Researcher: The target is a GNAT family acetyltransferase, possibly just one domain of it: MEIKEEKSRLVLLNAEEEIGEMTWSDAGPDIMIIDHTFVDPAYRGQKLAEKLVSTGVEIARRDGKKVIPLCPYAKKEFERKPEYQDVLRK

The starting antibody Fv is: VH: QVQLVQSGAEVKKPGASVKVSCRASGYTFTTSVVSWVRQAPGQGLEWMGWILPGYGVADYSQKLQGRVTMTTDTSTNTVYMELRTLQSDDTAVYYCARTKYGDDDDGDYEPFDVWGQGTTVTVSS VL: DVVMTQSPLSLPVTLGQPASISCRSSQSFLSKIRLRYLNWFQQGPGQSPRRLIYKASTRASGVPDRFSGSGSGTDFTLKISRVEAEDVGVYYCMQHLQLPYTFGGGTKVEIK

The two are predicted to dock like this:
């Protein structure tokens, strides 16, 4: 399984099949709003949504951005993981 | 009951500004994006931008960048849209619309699930 | 920008008969993931738009089952199985796959 970055989107692939995504909106140069996280139900139970969010956090670090986790899944991940707090926008 | 209630009609001259309000009720104001969409007479719908209340962050369509500003007042659950340097082709009905974000794994992401009643802005010399 | 092209622009129908509205996108929605960003709205005369269909085929709450959405790739269809008097108005497809969000030009449904 592979994660590819597109503009404001991570695409989760099984071979060439798109099976999940995480999207964000950029609010100026400094803010990344994670607004949607989805994994095809057939592929759930493999921590793939968790990997999407962790990859999004690495993108925020790379790009010097703070994250607003608007998506409910991402919000719960930011609440559970102290290692994400360096990029959290309050 | 979720509602978006907008301010009344406006008549403006070219070069002026207009500020339209959209008061939200029936949901947690700071957790949903509000978009603005306009409709010129006899024309279709054009997305203008959105704002996330609470954080006060917004993004605007490239066409309107530099002329539009969106703000919020969380004490009154109100979103404002200001359009500056008005021209005659800015004559339209201006709508606010909410995007609902669900609590489940499917991310019931429902754009524009509730609309305001619209605000007519007429720009004439 | 993603261009959404609707046809027909005007659709006179007889009460109780079916209606079919097409929407074509300049970008492909081939995957099941990307189909989630295709929407339909209805605007009655003098009224605000209301949501009919989201995720290409899911009816919004309170929308009668005579409305259905389908399609994939670049071609999408809204069907009304039996047109009723309250169905008059303008119907818009809309994409929110990428900014700016864009609407089709609209299809005006009228009773003939």

Modeller: Every structure and binding effect here is computed, not measured.

Researcher: Numbering each chain sequentially, what does HC Y55M in CDR-H2 do?

Modeller: Computed binding goes down. HC Tyr55 lies against target Ile68 and Arg89. Methionine keeps Ile68 but trades the packing against Arg89 for a backbone hydrogen bond, which seems a poor substitute for a broad ring.

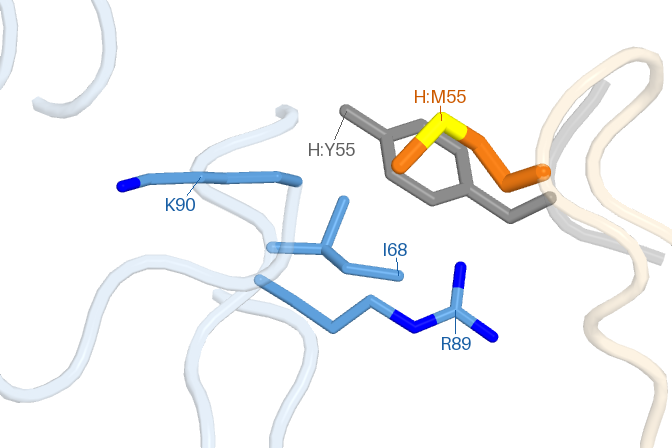
HC Y55M beside target Ile68, Arg89 and Lys90, with the old side chain gray, the new one orange and the target blue. Throughout, dashed lines are the polar contacts of just the one model drawn; a bond that most other predictions lack is treated as absent in the text.

Researcher: And HC Y55L?

Modeller: It is also predicted to bind worse. Leucine retains target Ile68 and loses Arg89, so hydrophobicity alone appears insufficient. The template, meaning the best design so far, keeps its tyrosine.

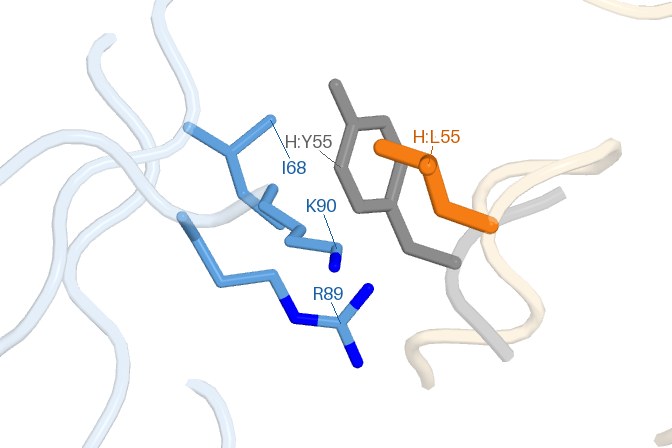
HC Y55L with target Ile68, Arg89 and Lys90.

Researcher: What about HC Y109K in CDR-H3?

Modeller: The calculation favors it. The tyrosine only grazes target Asp35 and His36, whereas lysine forms a salt bridge with Asp35 and a hydrogen bond to Thr23. A flexible polar side chain probably suits these polar strand residues better than a ring. This becomes the template.

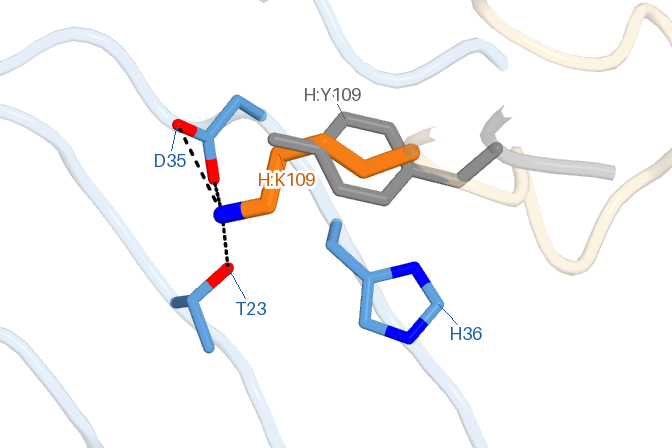
HC Y109K with target Thr23, Asp35 and His36.

Researcher: How does the neighboring edit HC D108S fare?

Modeller: Computed binding is essentially unchanged. Aspartate and serine both just brush target His36, so the charge seems to matter little. The edit is not kept.

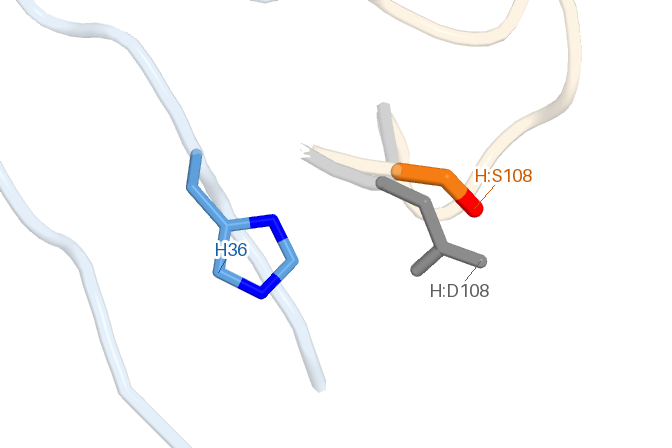
HC D108S with target His36.

Researcher: What happens with HC L52R in CDR-H2?

Modeller: It is predicted to destabilize the complex. HC Leu52 sits against target Ile33, Ile68 and Leu70. Arginine gains a salt bridge to Asp35 and a hydrogen bond to Ser25 but gives up Ile68, and nearby HC Tyr55 loses target Arg89. The polar gains apparently cannot pay for disturbing a hydrophobic patch.

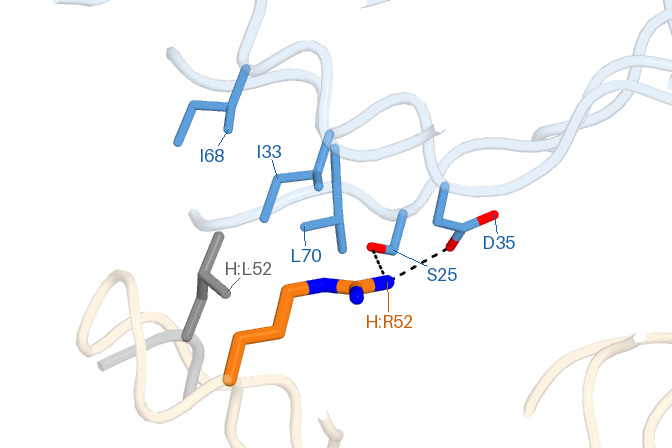
HC L52R with target Ser25, Ile33, Asp35, Ile68 and Leu70.

Researcher: And LC R36N in CDR-L1?

Modeller: The prediction stays about level. In this template the arginine only skims target His36 and Phe38, and asparagine makes no lasting contact, so there seems little to lose. The arginine stays.

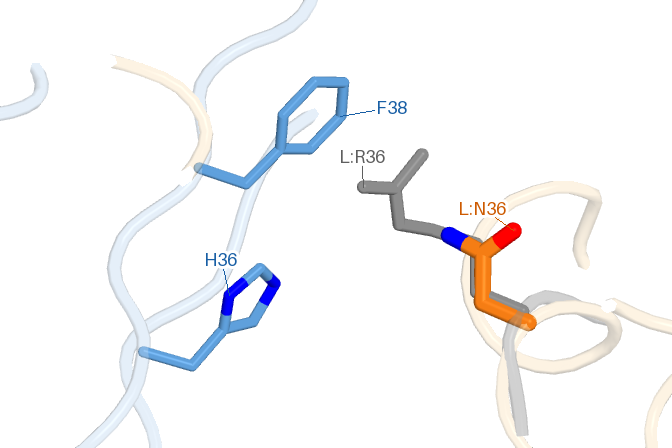
LC R36N with target His36 and Phe38.

Researcher: What comes of HC G107S+D108S+K109Q, all in CDR-H3?

Modeller: Computed binding goes up, and this becomes the template. HC Gly107 offered a backbone hydrogen bond to target His36. Serine instead pairs backbone to backbone with Thr37, nestles against Thr37, Cys71 and Tyr73, and hydrogen-bonds to the Tyr73 backbone. HC Gln109 gives up lysine's salt bridge and Thr23 bond, but stays against target Asp35 and makes a backbone hydrogen bond to His36. HC Ser108 remains peripheral.

Elsewhere, HC Tyr101 reaches target Pro72, and HC Asp104 forms a salt bridge with target Lys76. The loop seems better seated between strand and helix, though no single edit can take the credit.

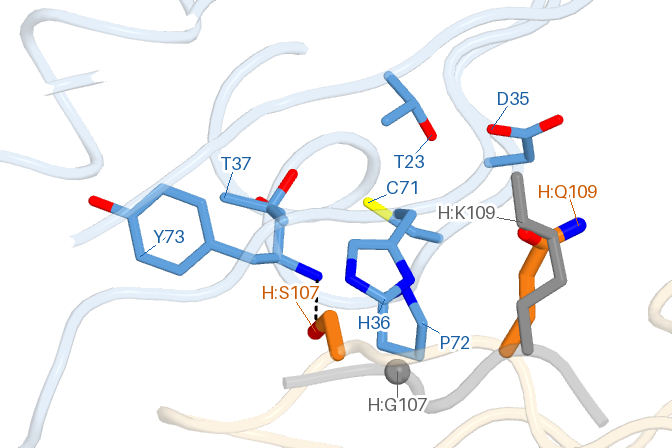
HC G107S+K109Q with target Thr23, Asp35, His36, Thr37, Cys71, Pro72 and Tyr73.

Researcher: How about HC Y101L+S108F with LC R36G?

Modeller: That design is disfavored by the calculation. HC Tyr101 spans target Asp35, Leu70 and Pro72, while leucine reaches only Leu70. HC Phe108 gains packing against target His36, but LC Gly36 loses the arginine's contact with target Phe38. The backbone pairing of HC Ser107 with target Thr37 also goes. Any of these losses could contribute.

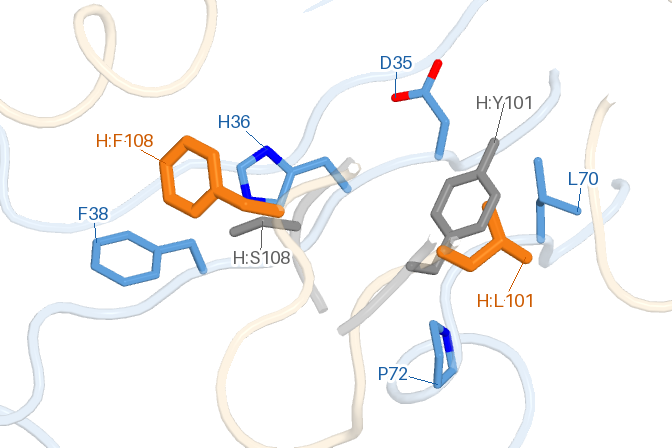
HC Y101L+S108F with target Asp35, His36, Phe38, Leu70 and Pro72.

Researcher: And HC Y55K+D106Q+S108N?

Modeller: It is predicted to bind far worse. Like methionine, HC Lys55 keeps target Ile68 and swaps packing against Arg89 for a backbone hydrogen bond, this time bringing a like charge nearby. HC Gln106 retains the aspartate's contact with target Phe38 and adds Arg44, while HC Asn108 stays marginal. HC Ser107 again loses its pairing with target Thr37. The missing ring is a plausible cause, but the edits cannot be separated.

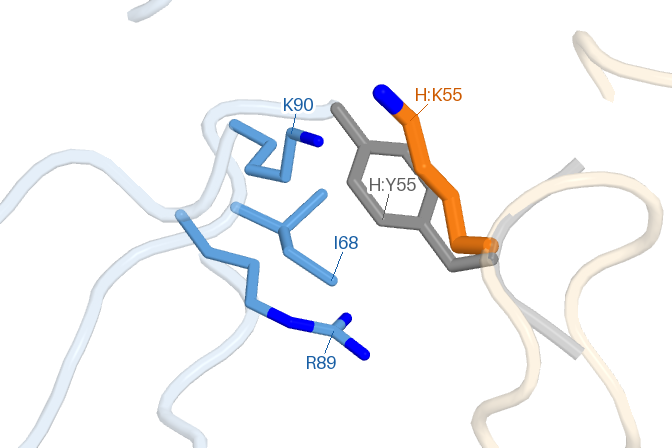
HC Y55K with target Ile68, Arg89 and Lys90.

Researcher: What does HC Y101F+S107P with LC R34K give?

Modeller: Computed binding falls sharply. HC Pro107 loses the serine's contacts with target Thr37, Cys71 and Tyr73 and merely grazes His36. Proline has neither a backbone NH nor a hydroxyl, which probably matters here. HC Phe101 holds target Asp35 and Leu70 but loses Pro72. LC Arg34 forms salt bridges with target Glu6 and Glu18, whereas lysine keeps only Glu6, so the damage may be shared.

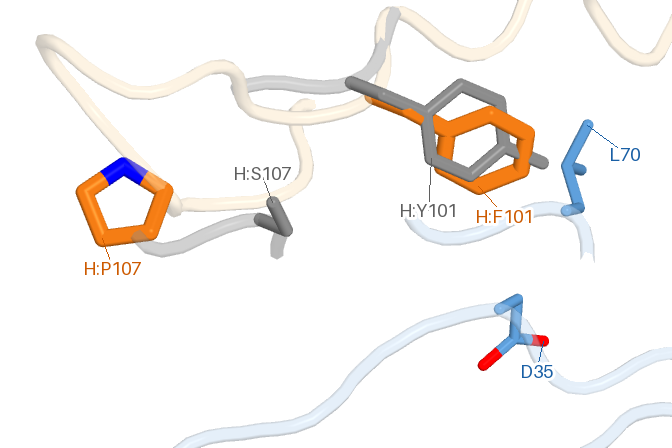
HC S107P+Y101F with target Asp35 and Leu70, the old binder overlaid on the new pose.

Researcher: What about HC V57L in CDR-H2?

Modeller: The calculation shows no real preference. Both side chains rest against target Ala27, and the extra carbon finds no new partner. The valine stays.

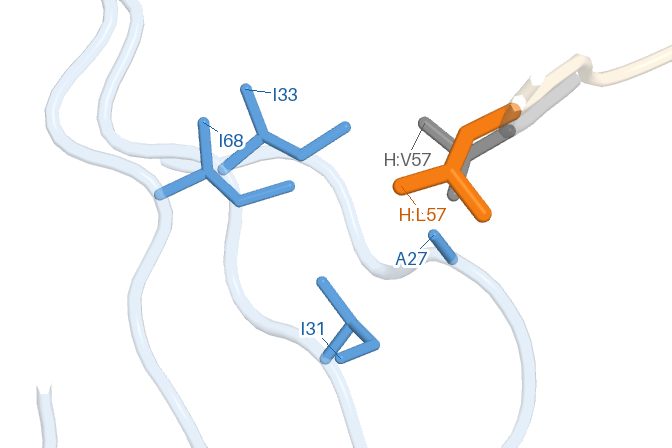
HC V57L with target Ala27, Ile31, Ile33 and Ile68.

Researcher: And HC Y55E+G102V?

Modeller: The pair is strongly disfavored by the calculation. HC Glu55 keeps target Ile68 and replaces the ring's packing against Arg89 with a salt bridge. HC Val102, like the glycine, hardly meets target Pro72. Meanwhile, CDR-H3 loses its salt bridge to target Lys76 and its pairing with Thr37. Glutamate may be a poor stand-in for the ring, valine may strain a loop that needs glycine's flexibility, or both.

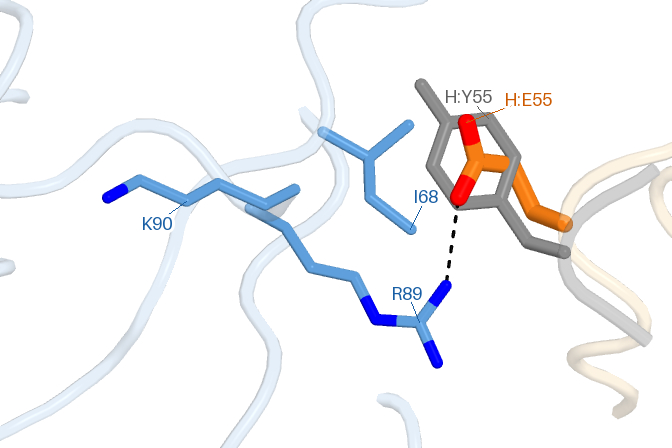
HC Y55E with target Ile68, Arg89 and Lys90.

Researcher: How does HC K100V with LC L35S do?

Modeller: It is predicted to bind better and becomes the template. Neither position, in CDR-H3 and CDR-L1 respectively, has a lasting target contact before or after, so contacts do not explain the gain. An indirect effect on loop shape or charge is possible.

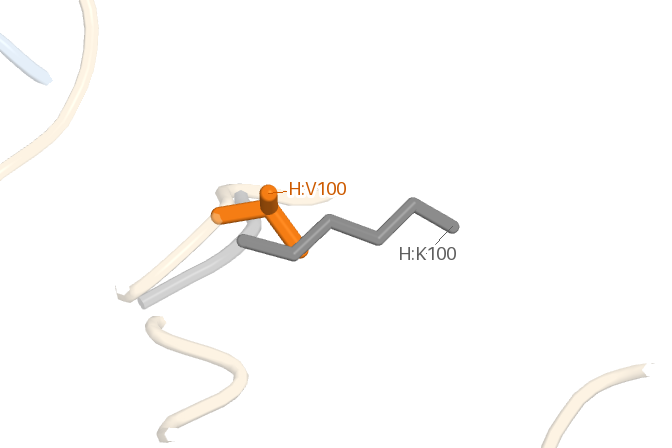
HC K100V, with no target residue near enough to be drawn.

Researcher: What about HC L52P with LC I33L+R34K?

Modeller: This is predicted to destabilize the complex severely. HC Pro52 keeps only target Leu70 from the hydrophobic patch, and nearby HC Trp50 loses target Ile33. LC Leu33 makes much the same contacts as isoleucine, exchanging target Ile19 for Gly20. LC Lys34 loses the salt bridges to target Glu6 and Glu18 yet remains near the like-charged Arg9. Both chains lose contacts, so the cause cannot be pinned on one edit.

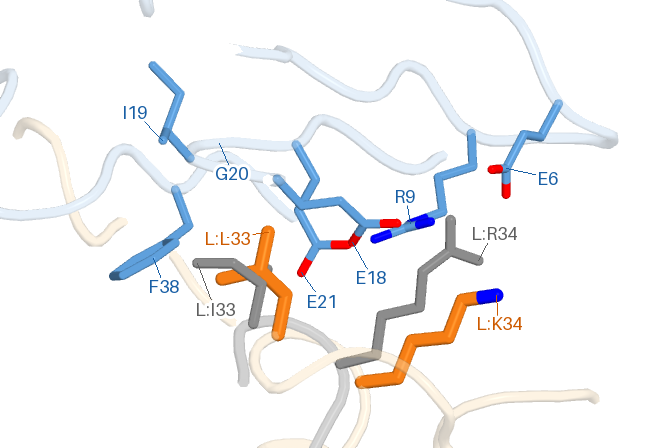
LC I33L+R34K with target Glu6, Arg9, Glu18, Ile19, Gly20, Glu21 and Phe38.

Researcher: And LC S31H+R36L in CDR-L1?

Modeller: Computed binding goes down. LC Ser31 hydrogen-bonds to target Glu18, while histidine touches it without that bond. LC Leu36 drops the arginine's contact with target Phe38. Since R36N was neutral, I suspect the lost hydrogen bond, though that comparison comes from an earlier template with less Phe38 contact.

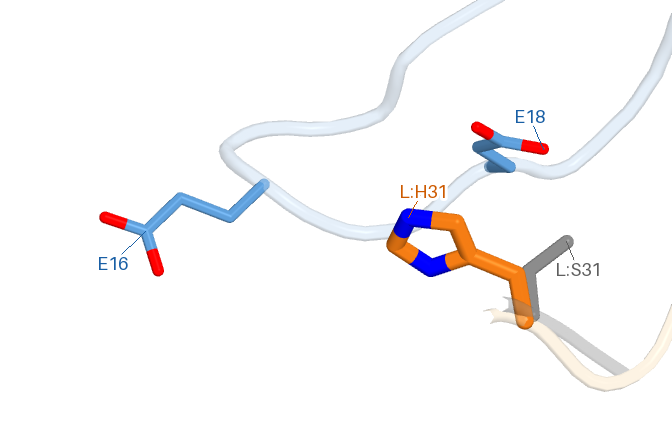
LC S31H with target Glu16 and Glu18.

Researcher: What does HC D106Y in CDR-H3 do?

Modeller: It is predicted to bind much worse. The aspartate lies against target Phe38, whereas tyrosine reaches Val39, Arg44 and Ala49 instead. Along the loop, HC Asp104 loses its salt bridge to target Lys76, HC Ser107 loses target Tyr73, and HC Tyr101 loses target Cys71. The bulky ring seems to win its contacts by displacing its neighbors, and removing a negative charge near target Arg44 may add to the cost.

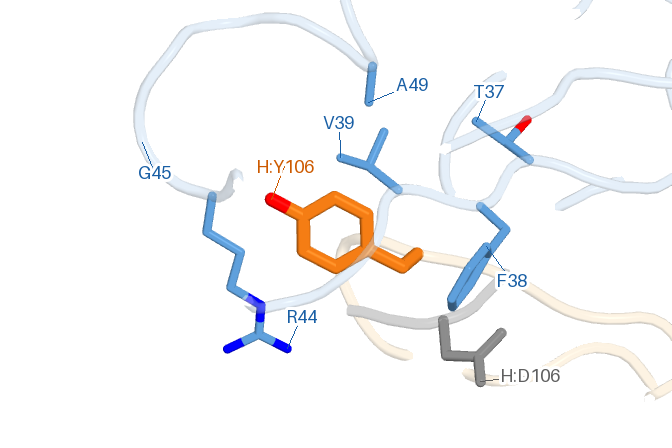
HC D106Y with target Thr37, Phe38, Val39, Arg44, Gly45 and Ala49.

Researcher: And HC Y55F?

Modeller: Computed binding holds about steady, and the template is unchanged. Phenylalanine preserves the packing against target Ile68 and Arg89. Set beside methionine and leucine, this suggests that the ring matters and the hydroxyl is dispensable.

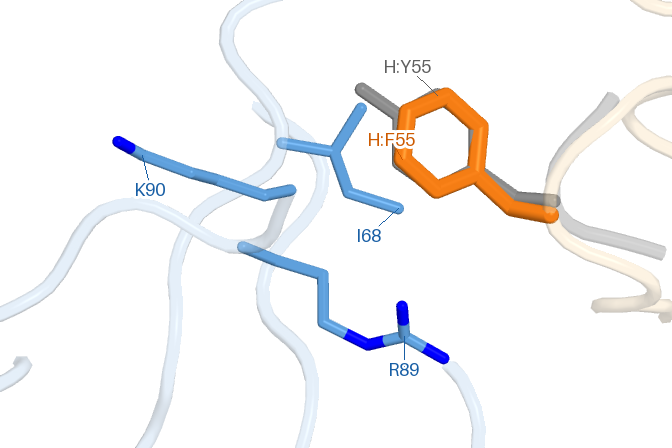
HC Y55F with target Ile68, Arg89 and Lys90.

Researcher: Which design is best overall?

Modeller: The one carrying HC K100V+G107S+D108S+Y109Q and LC L35S. It is predicted to bind far better than the start, with a confidently modelled interface. Its sequence is: VH: QVQLVQSGAEVKKPGASVKVSCRASGYTFTTSVVSWVRQAPGQGLEWMGWILPGYGVADYSQKLQGRVTMTTDTSTNTVYMELRTLQSDDTAVYYCARTVYGDDDDSSQEPFDVWGQGTTVTVSS VL: DVVMTQSPLSLPVTLGQPASISCRSSQSFLSKIRSRYLNWFQQGPGQSPRRLIYKASTRASGVPDRFSGSGSGTDFTLKISRVEAEDVGVYYCMQHLQLPYTFGGGTKVEIK

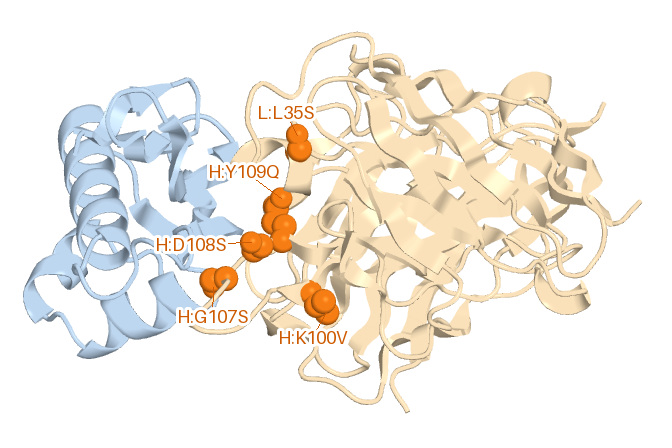
The final complex, with the target pale blue, the binder pale orange and the side chains that differ from the start as orange spheres.

Researcher: So what does this target want from a binder?

Modeller: In CDR-H2, the predictions favor hydrophobic cover for target Ile33, Ile68 and Leu70, supplied by HC Trp50 and Leu52. They also favor an aromatic ring at HC position 55, lying against target Ile68 and Arg89.

In CDR-H3, the favored design has HC Tyr101 spanning target Asp35 and Leu70 through Pro72, HC Asp104 facing target Lys76, and a compact aspartate at HC position 106. A small hydrogen-bonding serine at HC position 107 links target Thr37 and Tyr73, and a flexible polar residue at HC position 109 meets target Asp35.

In CDR-L1, it retains LC Ser31, Arg34 and Tyr37 as polar partners for target Glu6, Glu18 and Glu21, with LC Ile33 against target Phe38. Several of these preferences rest on combined edits or modelled contacts alone.

The predictions argue against arginine in the hydrophobic patch, non-aromatic residues at HC position 55 and a bulky ring at HC position 106. Less certainly, they disfavor proline at HC positions 52 and 107 and lysine at LC position 34. A new salt bridge or extra packing is not expected to help if it unseats the contacts around it.